The target is sensory transduction protein regX3 from Planctomycetia.

Target sequence: MTHILVAEDSFALANLLDFVLKSAGFEVDLRRTGGAALKAGMERSYDLILLDQQMPLLTGVGVIEALRTDGPNQSTPIFLCTAKTHELDLEDIQGRLAVTDIFHKPFSPKNLVERLKTAIPVAANG

Starting nanobody, numbered sequentially along the chain: QVQLQESGGGLVQAGGSLRLSCAASGNTSNIYLMGWYRQAPGKERELVASITTDGRTLYADSVKGRFTISRDNAKNTVYLQMNSLKPEDTAVYYCAAIEVRRTPDGFLLDGVKQYWGQGTQVTVSS

Computed backbone of the complex, before any changes:
Amino acid sequence: MTHILVAEDSFALANLLDFVLKSAGFEVDLRRTGGAALKAGMERSYDLILLDQQMPLLTGVGVIEALRTDGPNQSTPIFLCTAKTHELDLEDIQGRLAVTDIFHKPFSPKNLVERLKTAIPVAANG
Amino acid sequence: QVQLQESGGGLVQAGGSLRLSCAASGNTSNIYLMGWYRQAPGKERELVASITTDGRTLYADSVKGRFTISRDNAKNTVYLQMNSLKPEDTAVYYCAAIEVRRTPDGFLLDGVKQYWGQGTQVTVSS
Repeated sequence: MTHILVAEDSFALANLLDFVLKSAGFEVDLRRTGGAALKAGMERSYDLILLDQQMPLLTGVGVIEALRTDGPNQSTPIFLCTAKTHELDLEDIQGRLAVTDIFHKPFSPKNLVERLKTAIPVAANG
Repeated sequence: QVQLQESGGGLVQAGGSLRLSCAASGNTSNIYLMGWYRQAPGKERELVASITTDGRTLYADSVKGRFTISRDNAKNTVYLQMNSLKPEDTAVYYCAAIEVRRTPDGFLLDGVKQYWGQGTQVTVSS
């Protein structure tokens, strides 16, 4: 029902996230690069987008900037995951880019699923 | 480190069955998820089936109802029973294991490692 776009360049983490989120009842589109995630986010809308910040070539923030400018995800809830929050301008990211939440690594699967469910509007069964 | 050894591949006619095995050895105490991926020539590696240490499973849509993943925790071995095989199932099948970093509250999504076996060929003739 609920459809999530996930961008994560690590094979191991991407596969674990896929399992965790699908087991929690989400539909998941998994992309391993920022470019592939941007393409997916331009082609259709999602209920939430989960992006790792540290991706080669196109970072999570870079994807968000593009998605907020054009396409069907200009207002979609976005979670940004990072281990290096000190490298980010949090006021700009949360204000200008309207990022819904910034996850600081390390974090647990239980915490992730709980926060995703809280941020996604209660869906009519549809 | 974790080592994975696959066995059970081979040549089989369409409609036939094969059973793959993957034994994990080494420091296996932090393995959370094991499973099978496959890669046909010229295609990307794709998930086939995965199973947690407590028996929760996930299957690719293309194999649901035909393939069954199971595990023997005492032997640190997972099995893939493949029934009703089709030519499109022809691929190299890779065992994979995902090691997590555990904490008292569960496990963390950083520090995740994935190990691969060397692969075993499955060929389904028409």

All structures and binding outcomes here are computed, not measured.

What does I98Q/L108F/L109F, all in CDR3, do to the starting nanobody?

Prediction: The variant is a far poorer predicted binder. Originally, binder I98 touches target N15 and L16, L108 grazes the target's P106–S108 loop, and L109 fits between that loop and target L13 and L16. The variant cannot be placed reliably, so contacts do not identify a culprit. The starting design remains the parent sequence.

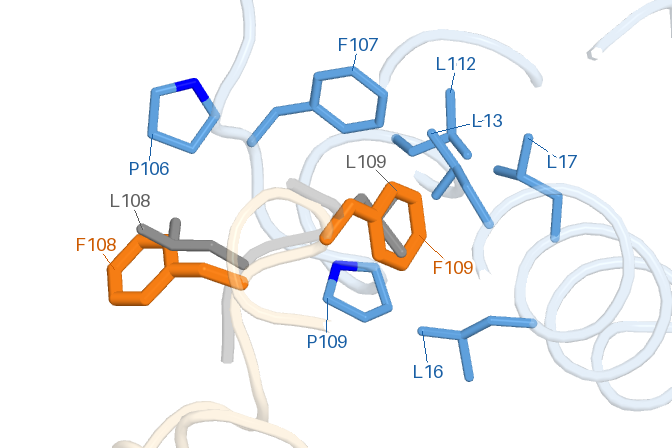
Binder L109F and L108F near target L13, L16, P106 and F107, with old side chains gray, new ones orange and target residues blue. Each close-up shows one of several predicted models, with close polar atoms joined by dashes; the description keeps to bonds found in a majority of the models.

How does Y32L/L109H/Q114W fare?

Prediction: It is expected to hurt greatly. In the parent sequence, CDR1 residue Y32 touches target L16, and CDR3 residue Q114 hydrogen-bonds to target N15. Polar histidine may suit the greasy surroundings of binder position 109 poorly, but no dependable structure supports that guess.

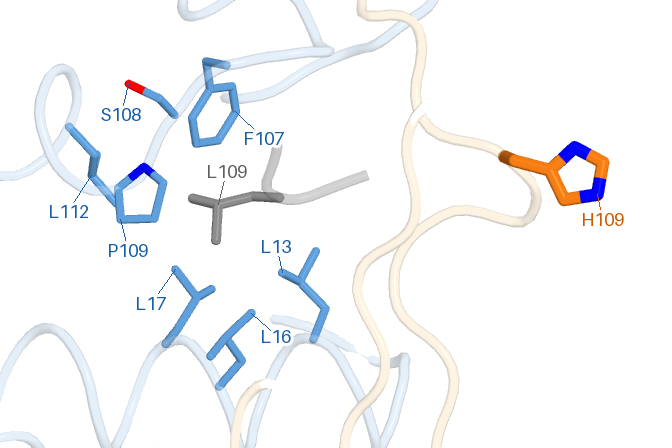
Binder L109H, laid onto the parent's pose, near target L13, L16 and F107.

What follows from L33V alone, in CDR1?

Prediction: Predicted binding falls sharply. Binder L33 rests against target F19, and with valine the complex becomes uncertain. The shorter, beta-branched side chain probably covers that aromatic ring less well, so hydrophobicity alone seems insufficient.

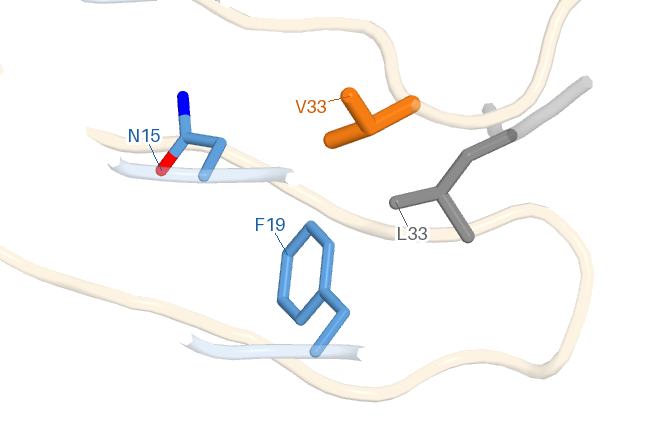
Binder L33V beside target N15 and F19.

Does T57S/L109M/D110L help or hurt?

Prediction: It is expected to hurt badly. Binder T57, in CDR2, only brushes target F19, while D110 touches target P106 and L109 makes a backbone hydrogen bond with target F107. Changing two neighbours may disturb this pairing of loops, although the new contacts cannot be trusted.

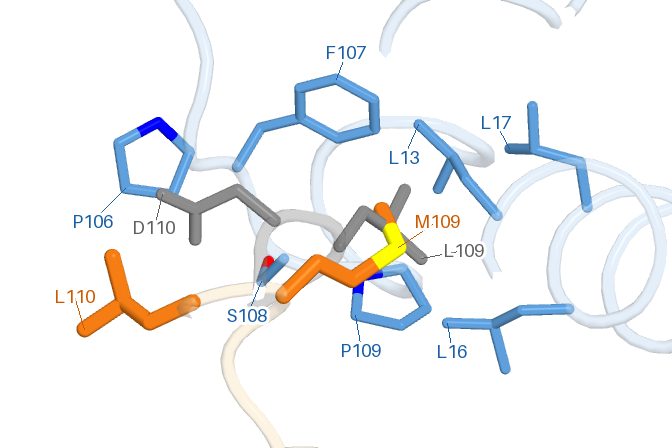
Binder L109M and D110L near target L16, P106 and F107.

What is the effect of Y32F/L108F/D110M?

Prediction: This is a much poorer predicted binder, with no reliable placement. The binder loses a hydroxyl near target L16 and a charge near target P106, and gains bulk at position 108. These effects cannot be separated, and the parent sequence is still the starting design.

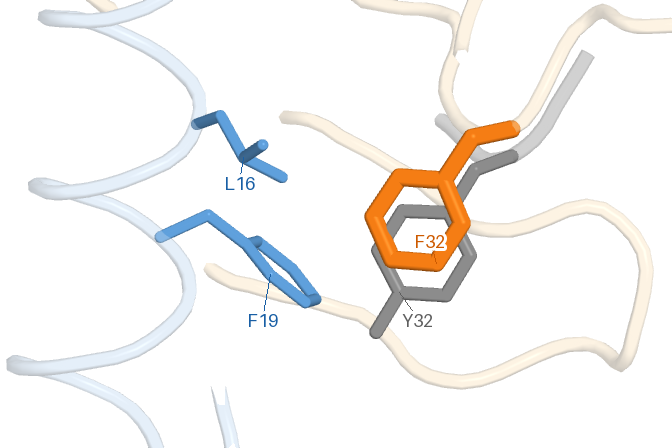
Binder Y32F beside target L16 and F19.

How does T52S/I98Y/L109F compare with the parent sequence?

Prediction: It is a better predicted binder and becomes the parent sequence. In CDR2, S52 keeps the contact with target F19. Binder Y98 adds a contact with target A12 and a hydrogen bond to N15, while binder Q114 loses its own bond to N15. Binder F109 preserves the backbone hydrogen bond, gives up target S108 and reaches V20.

Elsewhere, binder Y32 gains target F19 and binder L33 gains target L16, while binder F107 and V112 lose some packing. The new rings plausibly cover the target helix more fully, but no mutation earns the credit alone. L109F also appeared in the first variant, so its companions matter.

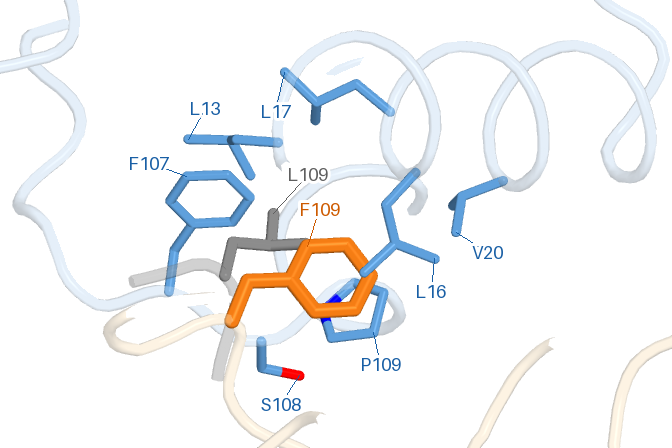
Binder L109F among target L13, L16, L17, V20 and F107.

What happens with L33R/R56D/L58G?

Prediction: Modelled binding is far weaker, and no convincing complex forms. Binder L33 had covered target L16 and F19, while in CDR2, L58 lay against target F19 and K22, and R56 skimmed F19 and S23. Replacing the leucines with a charged residue and glycine probably strips hydrophobic cover from target F19.

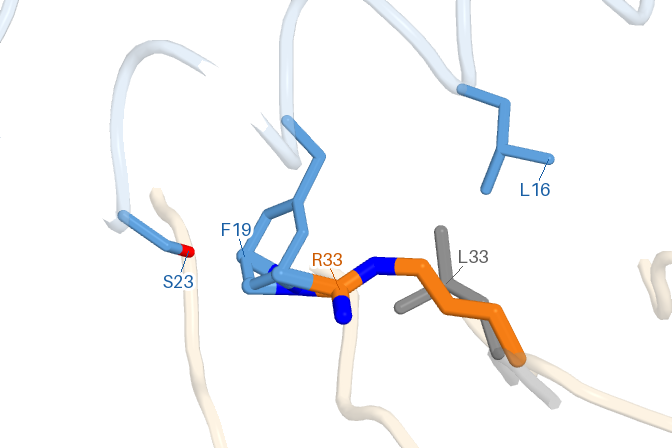
Binder L33R near target L16, F19 and S23.

And what of L33S by itself?

Prediction: The mutation is expected to hurt severely. The variant has no trustworthy pose, but small, polar serine is unlikely to replace leucine's packing on target L16 and F19. Together with L33V, this suggests the position needs nonpolar reach.

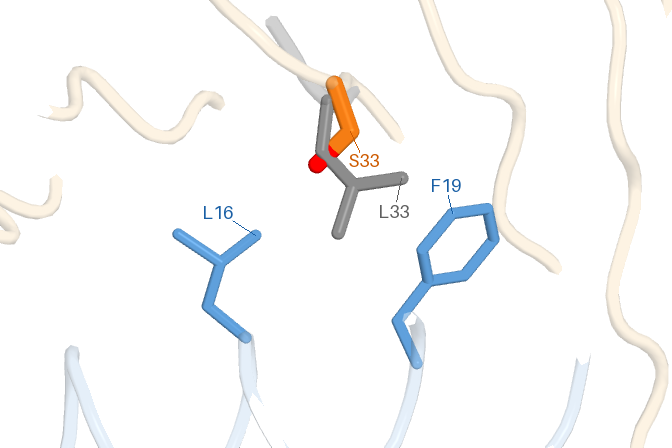
Binder L33S, laid onto the parent's pose, beside target L16 and F19.

What does Q114I do in CDR3?

Prediction: It is expected to help, and is carried forward. Both side chains touch target F11 and A12. Glutamine had already lost its hydrogen bond to target N15, so isoleucine presumably sacrifices little while better matching two nonpolar neighbours.

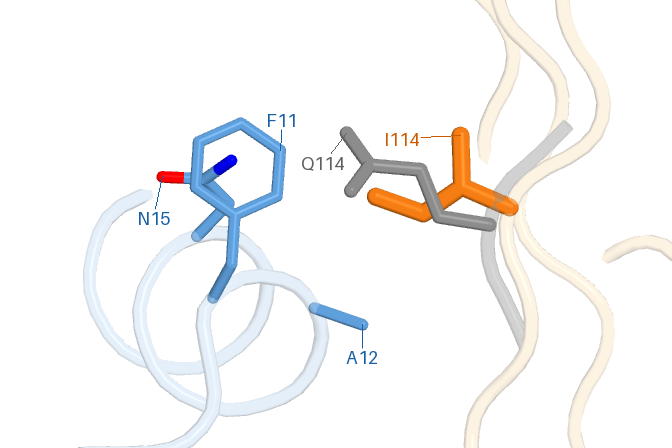
Binder Q114I near target F11, A12 and N15.

How does S29F/Y32W/F107I fare?

Prediction: A better predicted binder results, and all three mutations enter the parent sequence. Binder W32 meets target L16, F19 and V20 as tyrosine did, perhaps covering them better with its larger ring. In CDR3, I107 settles against target P109, which the phenylalanine only grazed, and V100 gains target L16. CDR1 position 29 has no consistent target contact before or after. Individual contributions remain unresolved.

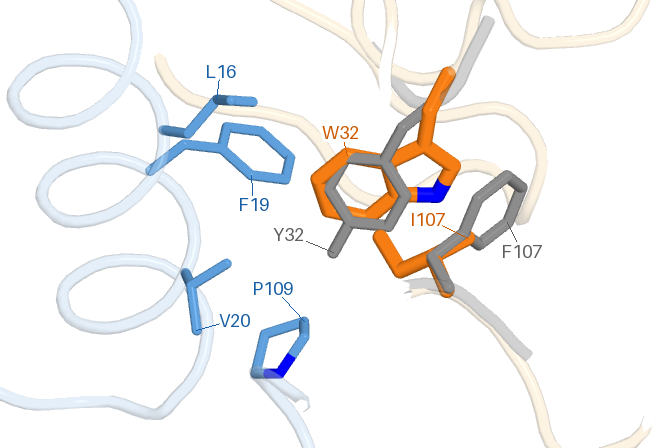
Binder Y32W and F107I with target L16, F19, V20 and P109.

What comes of W32F/L108N/F109L?

Prediction: The variant is a far poorer predicted binder. Binder F32 keeps target L16 but loses F19 and V20, and binder N108 shifts from target F107 and S108 to P106. Binder L109 retains its backbone hydrogen bond but loses target L13, L17 and V20. Binder R56, Y98 and V100 also lose packing. The smaller side chains apparently leave the hydrophobic surface underfilled.

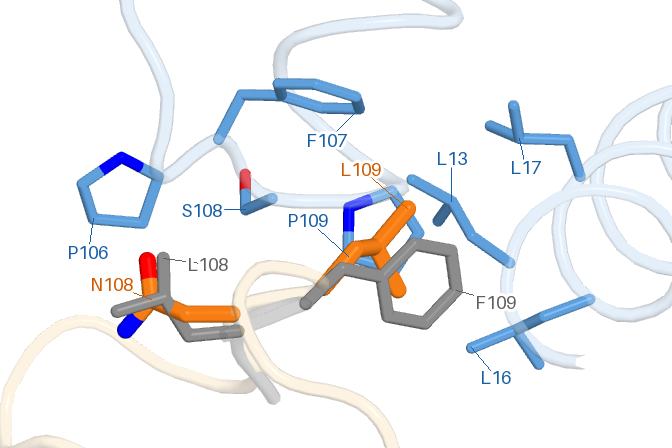
Binder F109L and L108N near target L13, L17, P106 and F107.

Does L58F/I107Y/F109P help or hurt?

Prediction: It is expected to hurt greatly, leaving the binding geometry undetermined. Proline lacks both the ring system that binder F109 sets against the target helix and a backbone NH, which may be needed for pairing with target F107. Added bulk at binder positions 58 and 107 could also contribute.

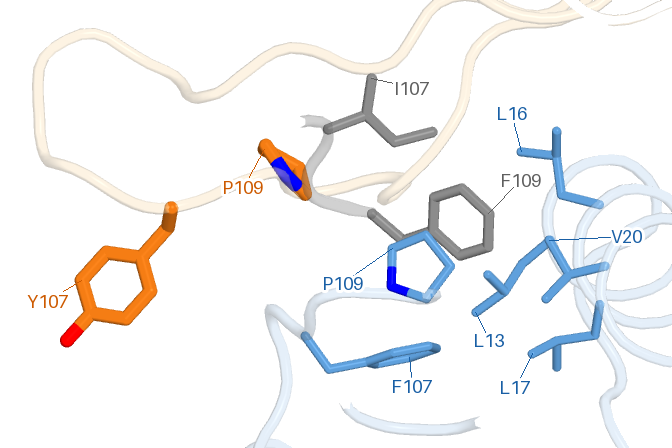
Binder F109P and I107Y, laid onto the parent's pose, near target L16, V20, F107 and P109.

What is the effect of L108D alone?

Prediction: It gives a poorer predicted binder. Binder L108 lies against target F107 and S108, whereas aspartate keeps only F107. Reduced packing and a charge beside an aromatic residue are plausible costs.

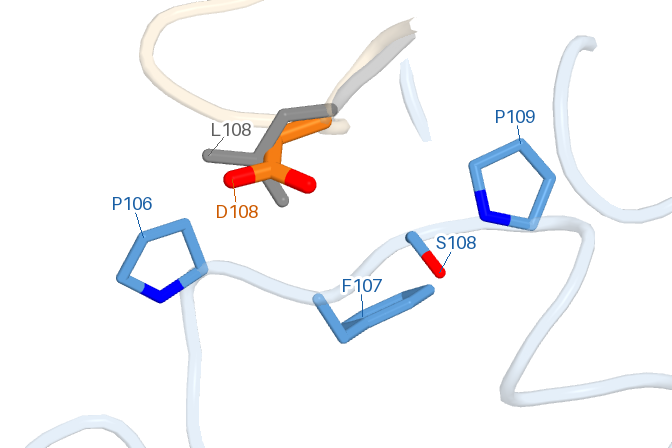
Binder L108D beside target P106, F107, S108 and P109.

How does L33I/T57S/L58Y compare?

Prediction: Expected binding is weaker. Binder I33 still touches target L16 and F19, and binder Y58 still touches target F19 and K22. However, binder R56 loses its packing on F19, and the faint contact from position 57 disappears. The fit around that ring may be less snug, though no single mutation can be blamed.

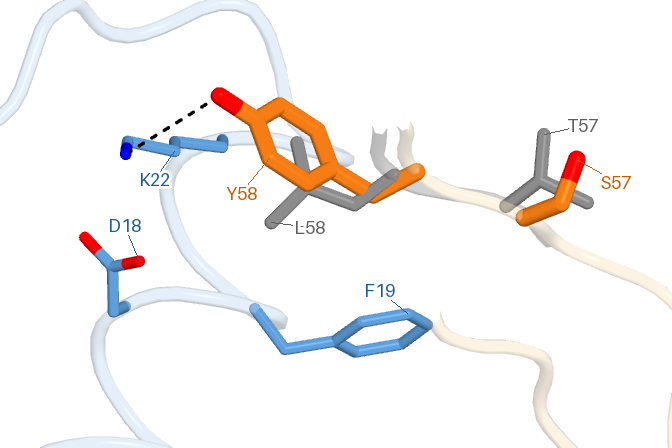
Binder L58Y and T57S near target D18, F19 and K22.

What follows from Y98N?

Prediction: Predicted binding is about the same, and the parent sequence keeps tyrosine. Asparagine retains the hydrogen bond to target N15 and the contact with L16, and exchanges packing on A12 and N15 for a hydrogen bond to the A12 backbone. That bond may compensate for the missing ring.

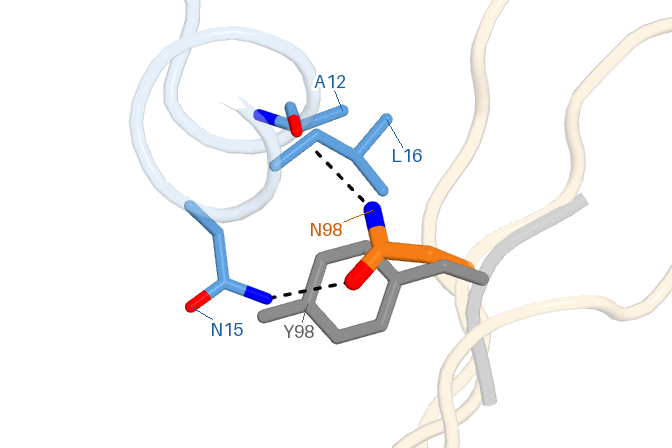
Binder Y98N with target A12, N15 and L16.

What happens with L33Y/I51Y/I107T?

Prediction: This is a much poorer predicted binder, without a credible pose. Tyrosine may crowd the space binder L33 fills beside target L16 and F19. CDR2 residue I51 hardly meets the target, so replacing it might instead disturb the nanobody itself, while binder T107 offers target P109 less nonpolar surface.

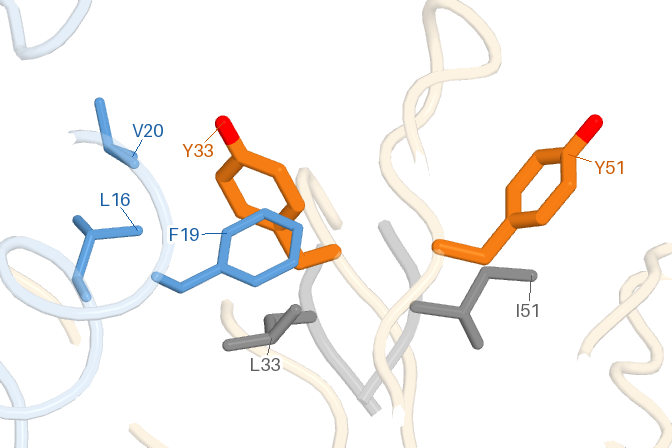
Binder L33Y and I51Y near target L16, F19 and V20.

How does W32L/L58F/L108P fare?

Prediction: It is expected to hurt severely. The binder loses its broad ring over target L16, F19 and V20, gains bulk beside F19 and K22, and acquires a proline next to the backbone pairing with target F107. Any of these could matter, and the new arrangement is too uncertain to decide.

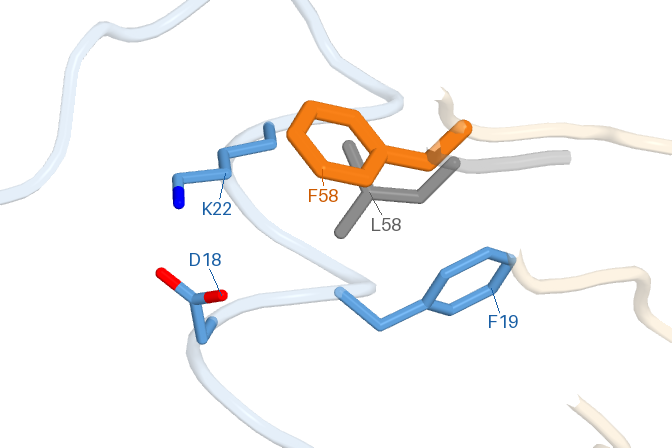
Binder L58F beside target D18, F19 and K22.

The best design overall carries S29F/Y32W/T52S/I98Y/F107I/L109F/Q114I. It is a far better predicted binder than the start, with a confidently modelled interface.

Final sequence: QVQLQESGGGLVQAGGSLRLSCAASGNTFNIWLMGWYRQAPGKERELVASISTDGRTLYADSVKGRFTISRDNAKNTVYLQMNSLKPEDTAVYYCAAYEVRRTPDGILFDGVKIYWGQGTQVTVSS

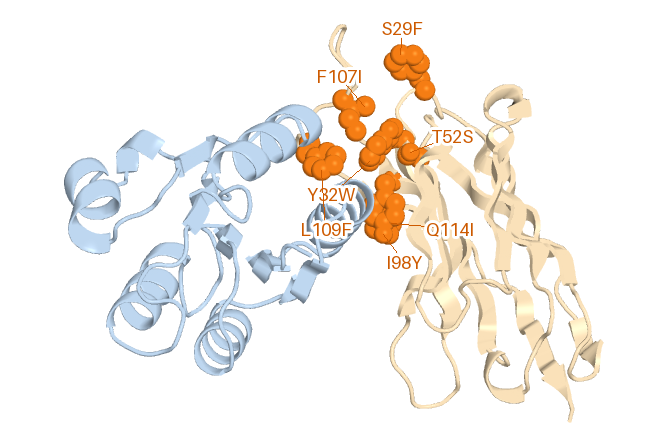
The final complex, with the target pale blue, the binder pale orange and side chains that differ from the start as orange spheres.

The predictions favor broad hydrophobic cover of the target's helical L13, L16, L17, F19 and V20, together with a backbone hydrogen bond to its loop residue F107. Large aromatics at binder positions 32 and 109 supply much of this, although both arrived alongside other mutations. Leucine is favored at binder position 33, against target L16 and F19, and at 108, against the target loop. Binder L58 and I107 extend the packing, but neither position was varied alone.

Near target F11 and A12, the predictions favor nonpolar isoleucine at binder position 114. At position 98, tyrosine and asparagine serve about equally, both hydrogen-bonding to target N15. The clearest changes to avoid in the binder are shortening L33 and placing aspartate at 108. Combined mutations also argue, less directly, against shrinking W32 or F109, replacing L58, or putting proline at 108 or 109.